The target was a bacterial cytotoxin of the colicin E3/pyocin S6 family, possibly a single domain of a larger protein. Its site combined strands bearing aromatic and other hydrophobic side chains with surrounding loops rich in lysine, arginine and asparagine.

Target sequence: MAAVSVAAASGMVKDSSLSKMNGRDVYKEKNGYLFALDTQHGRFEMVNPKNGRHLGEFDFDFNKTKPADKNGSHDLKVR

Starting binder, an antibody Fv: VH: EVQLVESGGGLVQPGGSLRLSCAASGYTSDNYIMNWVRQAPGKGLEWMGWIDTDDSTTIYADSVKGRFTFSLDTSKSTAYLQMNSLRAEDTAVYYCAREGYDTHFDYWGQGTLVTVSS VL: DIQMTQSPSSLSASVGDRVTITCKASQNIMILLAWYQQKPGKAPKALIYSADSLESGVPYRFSGSGSGTDFTLTISSLQPEDFATYYCQQHYTEPDTFGQGTKVEIK

Structure prediction before any mutation:
């Protein structure tokens, strides 16, 4: 199933500016939290919109599958 | 280690003003979100808003908007809470608290008591 | 605004007991829930962030679980130093809101 279909069904919208800035698909949910698509593993990386820090990895059913990676490797540029 | 120390609490009459300080030490990084939280005697915790130490952006809870102002002196690693038009219901212990990785509050000061009474 | 409802409001327990405290959000907050411990006259102390992540220096007998609207803090074997008031907090949307607290007392 395409990540675009999952994002749309969940009420998320692709953020073109953040996607371009980070070189990957970034979706924004209604309160501003970010979900970056991990196409290699078919998952989302949730990110804090205020500081760009990784908050955890989620499957396409939005179950948390891994805790936050605090080493910065999954952080996003948000400004 | 990170430490937050509030000061400036005391007794003030209704309608008065008071400025609280939150001095931060032990930080190795420059930017964080500083939150203010208060607790009326015998009551739970009430979020009051935050200030971003990077660009001084502020957000206020409705209960204090217009009467309270957050500010910074980054040269002293200190955040300020200016309280104006104080009311009896503002009587509380006032805490500053730093946002952690996921926007929860990982470090709290010990609080400073503000008493508003005639 | 998101309402946070804790249960129970208070409980009495013995050292060694398993204690469970629940927190219910009035709407979906995903995993953006923290747990704090507060002892009389002291500031709150963070225990759990992101619903289930243990804060550094917090004993392993504390654990959190849940997502969406229903969350649980568990103390697997209550110790004398665990008698305190516990608060949950949502930080998904502003204003941040706290549960009303759960006081854990020694029996």
């Amino acid at each position: 199933m395409a990540a675009v279909s999952v994002a749309a069904a969940s009420g998320m919208v692709k953020d073109s500016s953040l996607s371009k800035m980070n070189g990957r698909d970034v979706y924004k949910e209604k309160n501003g939290y970010l979900f970056a698509l991990d196409t290699q593993h078919g998952r989302f990386e949730m990110v804090n919109p205020k500081n760009g820090r990784h908050l955890g990895e989620f499957d396409f059913d939005f179950n948390k599958t891994k805790p936050a990676d605090k080493n910065g490797s999954h952080d996003l540029k948000v400004r | 280690e990170v430490q937050l120390v509030e000061s400036g609490g005391g007794l003030v009459q209704p309608g008065g003003s008071l400025r609280l300080s939150c001095a931060a030490s032990g930080y190795t990084s420059d930017n964080y979100i500083m939150n203010w939280v208060r607790q009326a005697p015998g009551k739970g915790l009430e979020w009051m808003g935050w200030i971003d130490t990077d660009d001084s952006t502020t957000i206020y809870a409705d209960s204090v908007k217009g009467r309270f102002t957050f500010s910074l002196d980054t040269s002293k690693s200190t955040a300020y809470l200016q309280m104006n038009s104080l009311r009896a219901e503002d009587t509380a212990v006032y805490y500053c608290a730093r946002e952690g990785y996921d926007t929860h509050f990982d470090y709290w000061g010990q609080g400073t008591l503000v008493t508003v009474s005639s | 605004d998101i309402q946070m409802t804790q249960s129970p409001s208070s409980l009495s327990a013995s050292v060694g007991d398993r204690v469970t405290i629940t927190c219910k959000a009035s709407q979906n907050i995903m995993i953006l829930l923290a747990w704090y411990q507060q002892k009389p006259g002291k500031a709150p102390k963070a225990l759990i962030y992101s619903a289930d992540s243990l804060e550094s220096g917090v004993p392993y007998r504390f654990s959190g679980s849940g997502s969406g609207t229903d969350f649980t803090l568990t103390i697997s074997s209550l110790q004398p130093e665990d008698f305190a008031t516990y608060y949950c907090q949502q930080h998904y949307t502003e204003p941040d809101t706290f549960g009303q607290g759960t006081k854990v007392e020694i029996k």

All structures and effects on binding described here came from computation, not experiment. Numbering is sequential along each chain. Binder residues are marked HC (heavy chain) or LC (light chain), and unmarked residues belong to the target.

The first design combined HC D52I and LC H91S. HC Asp52, in CDR-H2, had grazed Arg79, while LC His91, in CDR-L3, had hydrogen-bonded to Tyr33 through its backbone. Introducing the pair increased predicted affinity, making this the current lead. LC Ser91 kept the backbone bond, which needs no particular side chain. HC Ile33 and HC Trp50 now packed against Lys50, perhaps outweighing its lost salt bridge with LC Glu94.

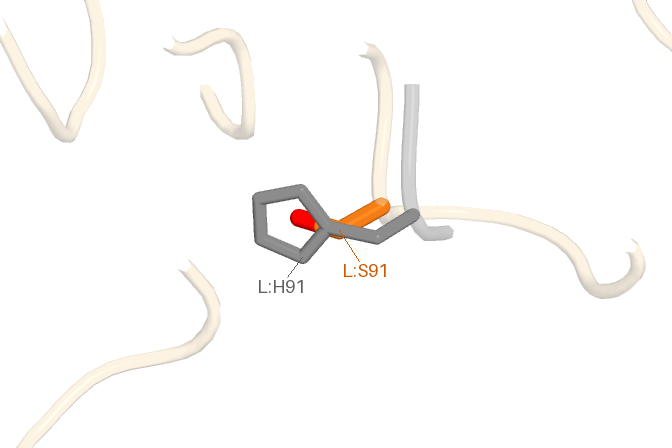
LC H91S, with no target residue near enough to draw; close-ups show old side chains in gray, new ones in orange and target residues in blue. The close-ups each come from a single predicted structure, whose polar contacts are dashed; some don't hold up in repeat predictions, and the text doesn't count them.

Next came HC Y101D and LC T93S. HC Tyr101, in CDR-H3, had rested on Arg53, and LC Thr93 had hydrogen-bonded to Asn31. The mutations were predicted to help binding and were kept. HC Asp101 preserved the packing, formed a salt bridge with Arg53 and bonded to Asn48 through its backbone. Since LC Ser93 only brushed Asn31, charge pairing was the likelier source of the gain.

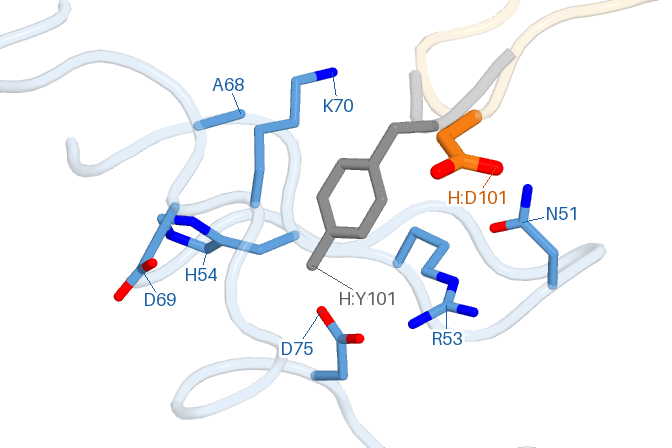
HC Y101D with target Asn51, Arg53 and Lys70.

LC I31T/Y92D altered an isoleucine that lay against Phe58 and a tyrosine that packed on Glu29, Asn31 and Tyr33, hydrogen-bonding to Glu29 and Asn31. Carrying these mutations, the modelled complex appeared less stable than the current lead. LC Thr31 hardly reached Phe58. LC Asp92 still bonded to Asn31, but gave up the ring's packing and placed a negative charge near Glu29, a probable repulsion.

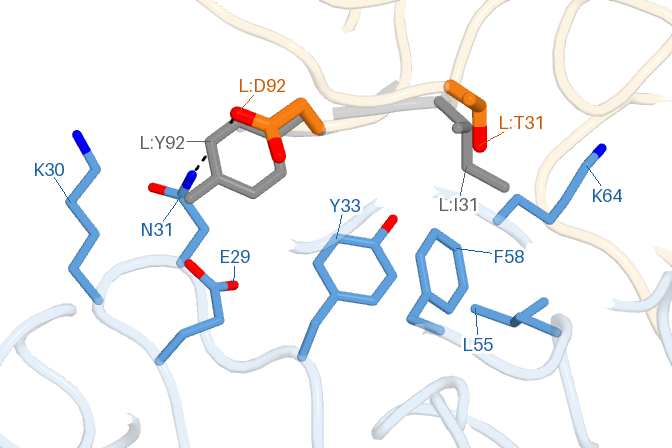
LC I31T/Y92D with target Glu29, Asn31, Tyr33 and Phe58.

HC D54Y was then joined with LC M30I/S53E. In the current lead, HC Asp54 had no lasting contact, LC Met30 of CDR-L1 packed on Phe35 and Met46, and LC Ser53 of CDR-L2 skimmed Lys64. The predictions suggested a more potent binder, and all three were carried forward. LC Ile30 settled against Met46 and Phe58, while LC Glu53 packed on Pro67 and formed a salt bridge with Lys64. The LC Ser50 backbone also bonded to Lys64. HC Tyr54 found no stable partner, so the light chain probably supplied the benefit.

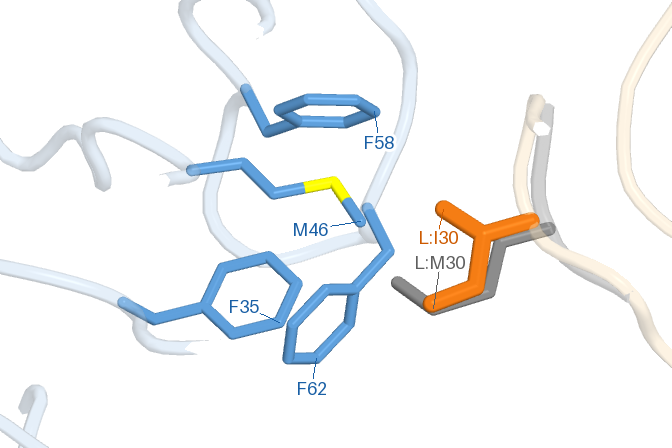
LC M30I with target Phe35, Met46, Phe58 and Phe62.

HC D101T and LC I30L replaced the aspartate paired with Arg53 and the isoleucine lying on Met46 and Phe58. Computed binding was sharply down. HC Thr101 still leaned on Arg53, but without the salt bridge or the backbone bonds to Asn48 and Asn51. LC Leu30 scarcely met Met46, suggesting that shape mattered there as well as hydrophobicity. Either loss could have dominated.

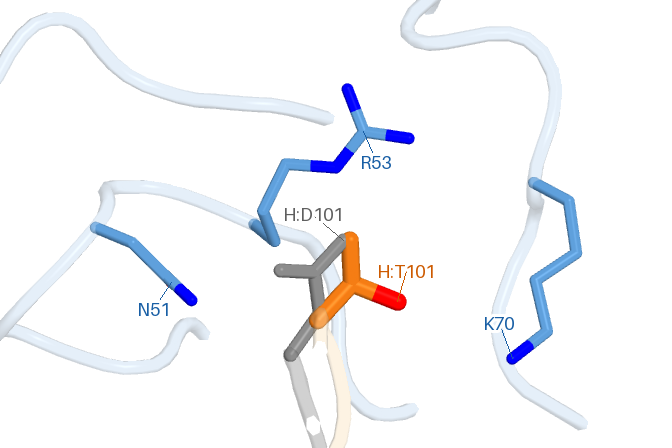
HC D101T with target Asn51, Arg53 and Lys70.

LC L32I/E53I changed the leucine packed on Tyr33 and Met46 and the glutamate engaging Lys64 and Pro67. Introducing them greatly decreased predicted affinity. LC Ile32 retained the leucine's partners, whereas LC Ile53 made only glancing contact and the bond from LC Ser50 to Lys64 disappeared. The weakened hold on Lys64 was the more plausible cause.

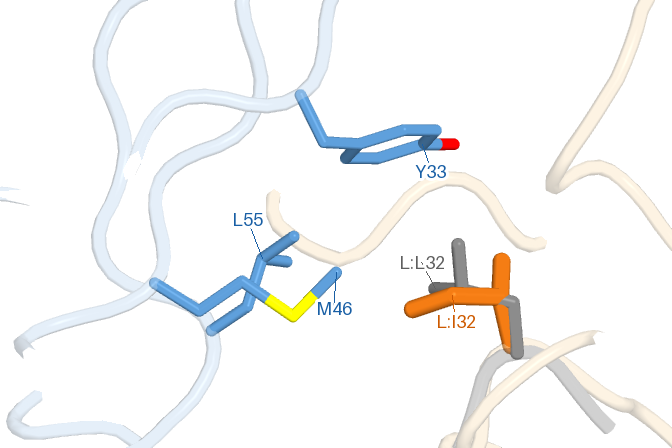
LC L32I with target Tyr33, Met46 and Leu55.

In LC S50N/S93Y, the first serine had bonded to Lys64 through its backbone and the second had lightly touched Asn31. The pair was expected to hurt binding. LC Asn50 kept the backbone bond, and LC Tyr93 packed on Lys30 and Asn31 and hydrogen-bonded to Lys30. LC Ile30 slipped off Met46, but the contacts did not clearly explain the decline.

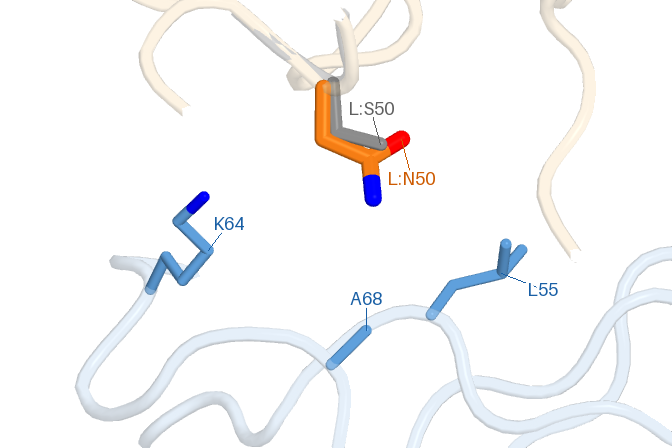
LC S50N with target Leu55, Lys64 and Ala68.

HC T103Y and LC D52Q replaced a CDR-H3 threonine at the edge of Tyr33 and Asn48 and an aspartate salt-bridged to Lys64. With these mutations, the computed complex appeared far less stable than the current lead. No reliable binding arrangement emerged, so new contacts could not be assigned. Crowding by the tyrosine and loss of the charge were both possible causes.

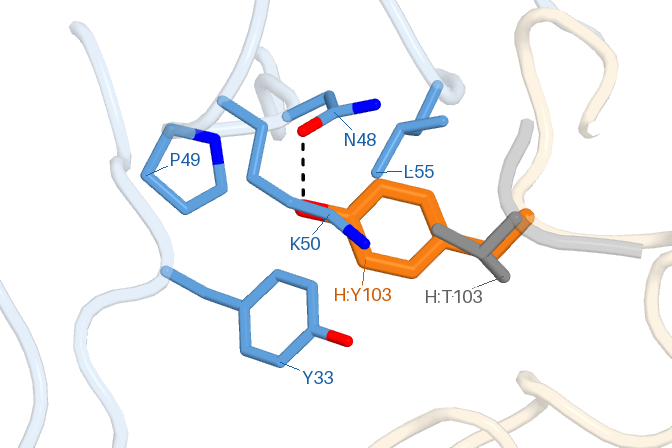
HC T103Y with target Tyr33, Asn48, Pro49 and Lys50.

LC E53P/S93R exchanged the glutamate contacting Lys64 and Pro67 and the serine beside Asn31. The resulting binder was predicted to be much less potent. LC Arg93 packed on Asn31, but LC Pro53 could form no salt bridge, and framework residue LC Tyr49 lost its hydrogen bond to Lys70. Trading an acid for a base probably suited this lysine-rich surface poorly, and proline may have strained the loop.

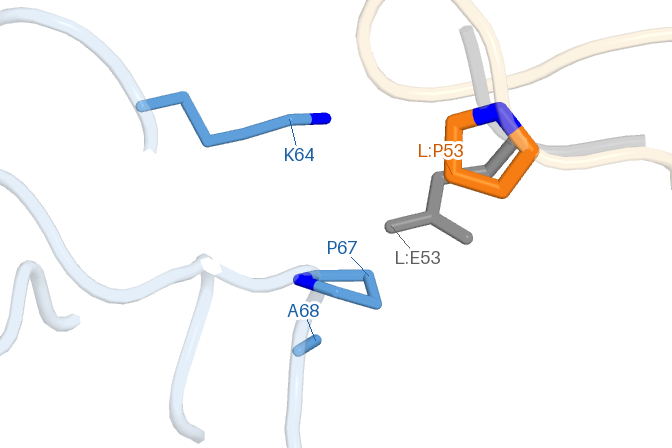
LC E53P with target Lys64, Pro67 and Ala68.

LC I31A/D96Y involved the isoleucine on Phe58 and a CDR-L3 aspartate with no persistent contact. Predicted binding was up, and this design became the current lead. LC Ala31 still packed on Phe58, so a methyl group apparently sufficed. LC Tyr96 hydrogen-bonded to Lys50, HC Trp50 again packed on that lysine, and LC Ser67 bonded to Asn63. Closer enclosure of Lys50 may have helped, though neither mutation was tested alone.

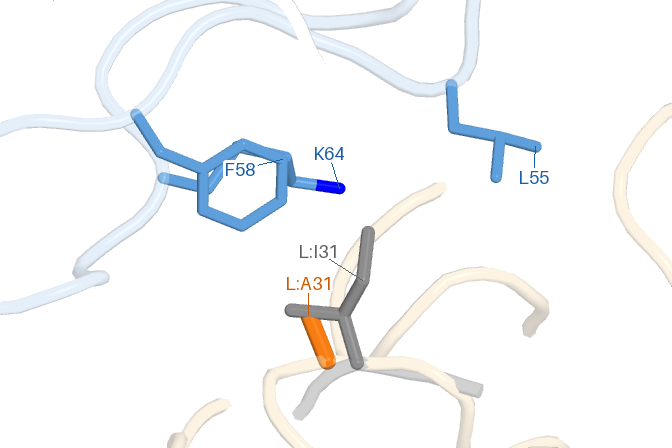
LC I31A with target Leu55, Phe58 and Lys64.

HC Y54S and LC S91K followed. HC Tyr54 had by then come to rest on Arg79, and LC Ser91 bonded to Tyr33 through its backbone. Introducing the pair strongly decreased modelled affinity. LC Lys91 kept that bond, but HC Ser54 lost Arg79 and HC Trp50 left Lys50. Reduced packing and an added positive charge near a basic surface may both have contributed.

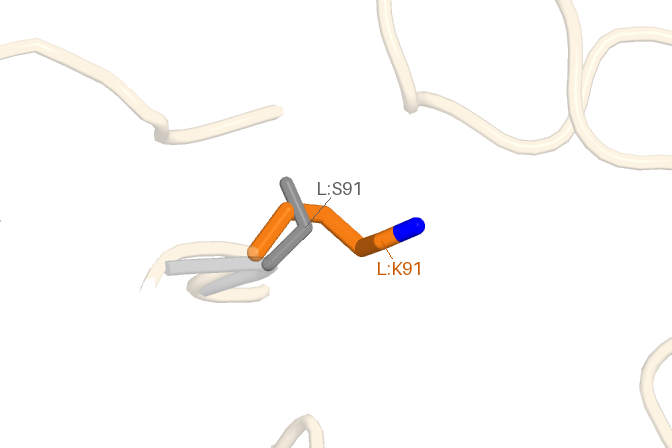
LC S91K, with no target residue near enough to draw.

HC W50L and LC L32G shortened the side chains packed on Lys50 and on Tyr33 and Met46, respectively. They were predicted to hurt binding severely. HC Leu50 only grazed Lys50, LC Gly32 held no contact, and LC Tyr92 stopped packing on Glu29. Glycine presumably left a gap over the hydrophobic strands, while leucine offered the lysine less surface than an indole ring.

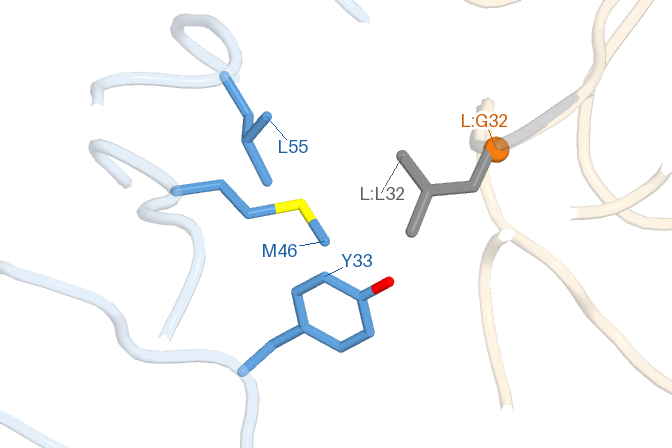
LC L32G with target Tyr33, Met46 and Leu55.

LC D52F/S93Y put aromatic rings in place of the aspartate paired with Lys64 and the serine bordering Asn31. Carrying them, the predicted complex appeared far less stable than the current lead. LC Tyr93 packed on Asn31, but LC Phe52 found no partner, and neighbouring contacts with Phe58, Lys64 and Pro67 fell away. The salt bridge may have been anchoring that whole edge.

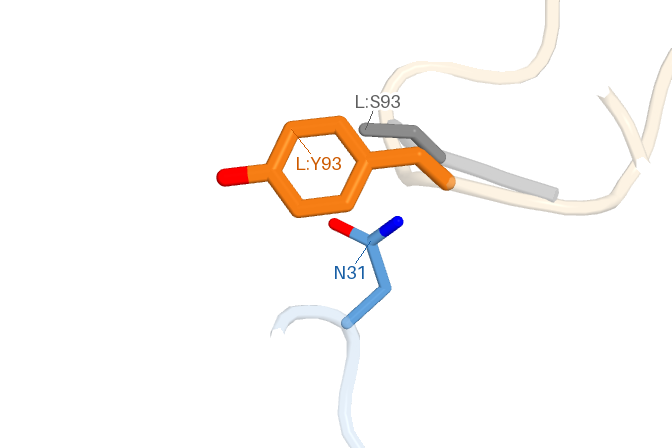
LC S93Y with target Asn31.

LC S50T/Y96F modified the serine whose backbone bonded to Lys64 and the tyrosine hydrogen-bonded to Lys50. The binder was predicted to be about equally potent, and the current lead stayed. LC Thr50 added a side-chain bond to Lys64, while LC Phe96, lacking a hydroxyl, merely brushed Lys50. Either the effects cancelled or neither bond mattered much.

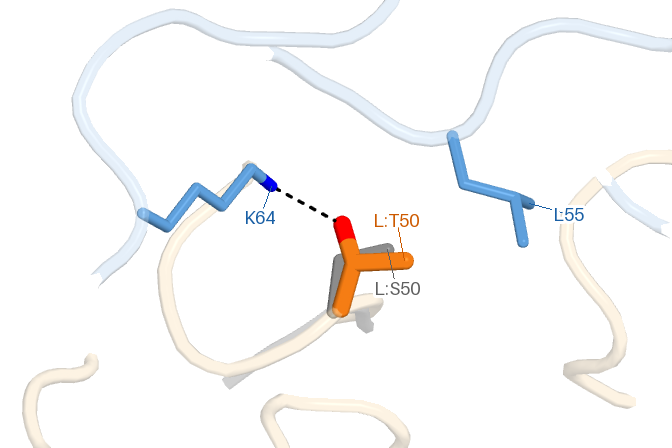
LC S50T with target Leu55 and Lys64.

LC I30Y/E53Y replaced the isoleucine on Met46 and Phe58 and the glutamate on Lys64 and Pro67. Computed binding was down. LC Tyr30 spread across Phe35, Met46, Phe58 and Phe62, and LC Tyr53 packed on Pro67 and Lys70. The broader packing apparently did not repay the lost salt bridge.

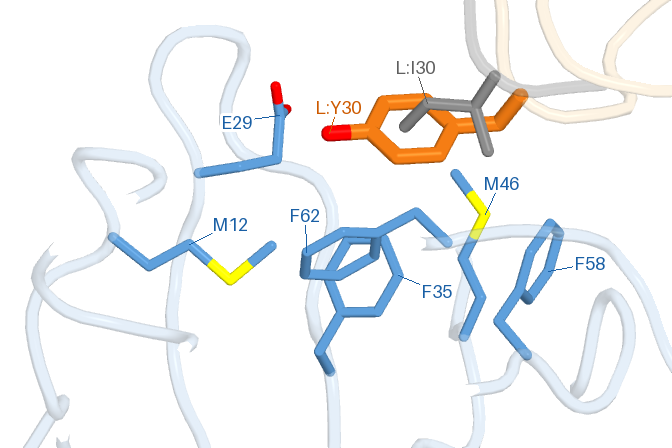
LC I30Y with target Phe35, Met46, Phe58 and Phe62.

The best design overall carried HC D52I/D54Y/Y101D and LC M30I/I31A/S53E/H91S/T93S/D96Y. Its interface was confidently modelled, and its predicted binding was far better than that of the starting Fv.

Final sequence: VH: EVQLVESGGGLVQPGGSLRLSCAASGYTSDNYIMNWVRQAPGKGLEWMGWIITYDSTTIYADSVKGRFTFSLDTSKSTAYLQMNSLRAEDTAVYYCAREGDDTHFDYWGQGTLVTVSS VL: DIQMTQSPSSLSASVGDRVTITCKASQNIIALLAWYQQKPGKAPKALIYSADELESGVPYRFSGSGSGTDFTLTISSLQPEDFATYYCQQSYSEPYTFGQGTKVEIK

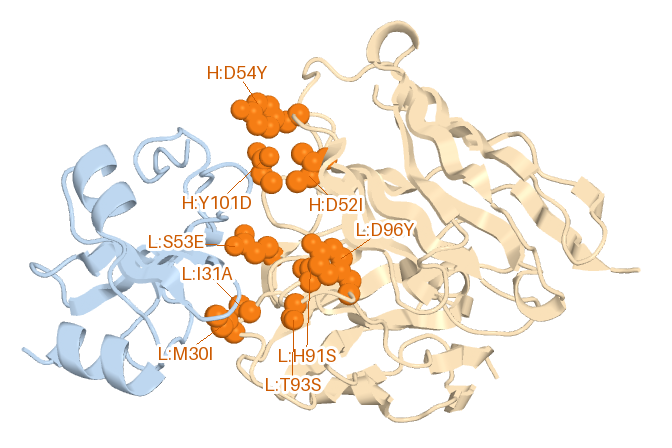
The final complex, with the target in pale blue, the binder in pale orange and side chains differing from the start as orange spheres.

Although mutations were always tested in combination, the predictions favored hydrophobic packing on the target's strands, ringed by acids facing its basic loops. LC Ile30, LC Ala31 and LC Leu32 covered Tyr33, Met46 and Phe58, and LC Tyr92 supplied a ring and hydroxyl for Glu29 and Asn31. Carboxylates were preferred at LC 52 and LC 53 for Lys64 and at HC 101 for Arg53. Lys50 was held by HC Glu99 and LC Glu94, with HC Ile33, HC Trp50 and LC Tyr96 alongside, although phenylalanine was tolerated at LC 96 in the company of LC Thr50. The predictions argued against removing the acids facing Lys64 and Arg53, placing an acid beside Glu29, stripping the side chain from LC 32, or putting large or basic residues at LC 91 and LC 93.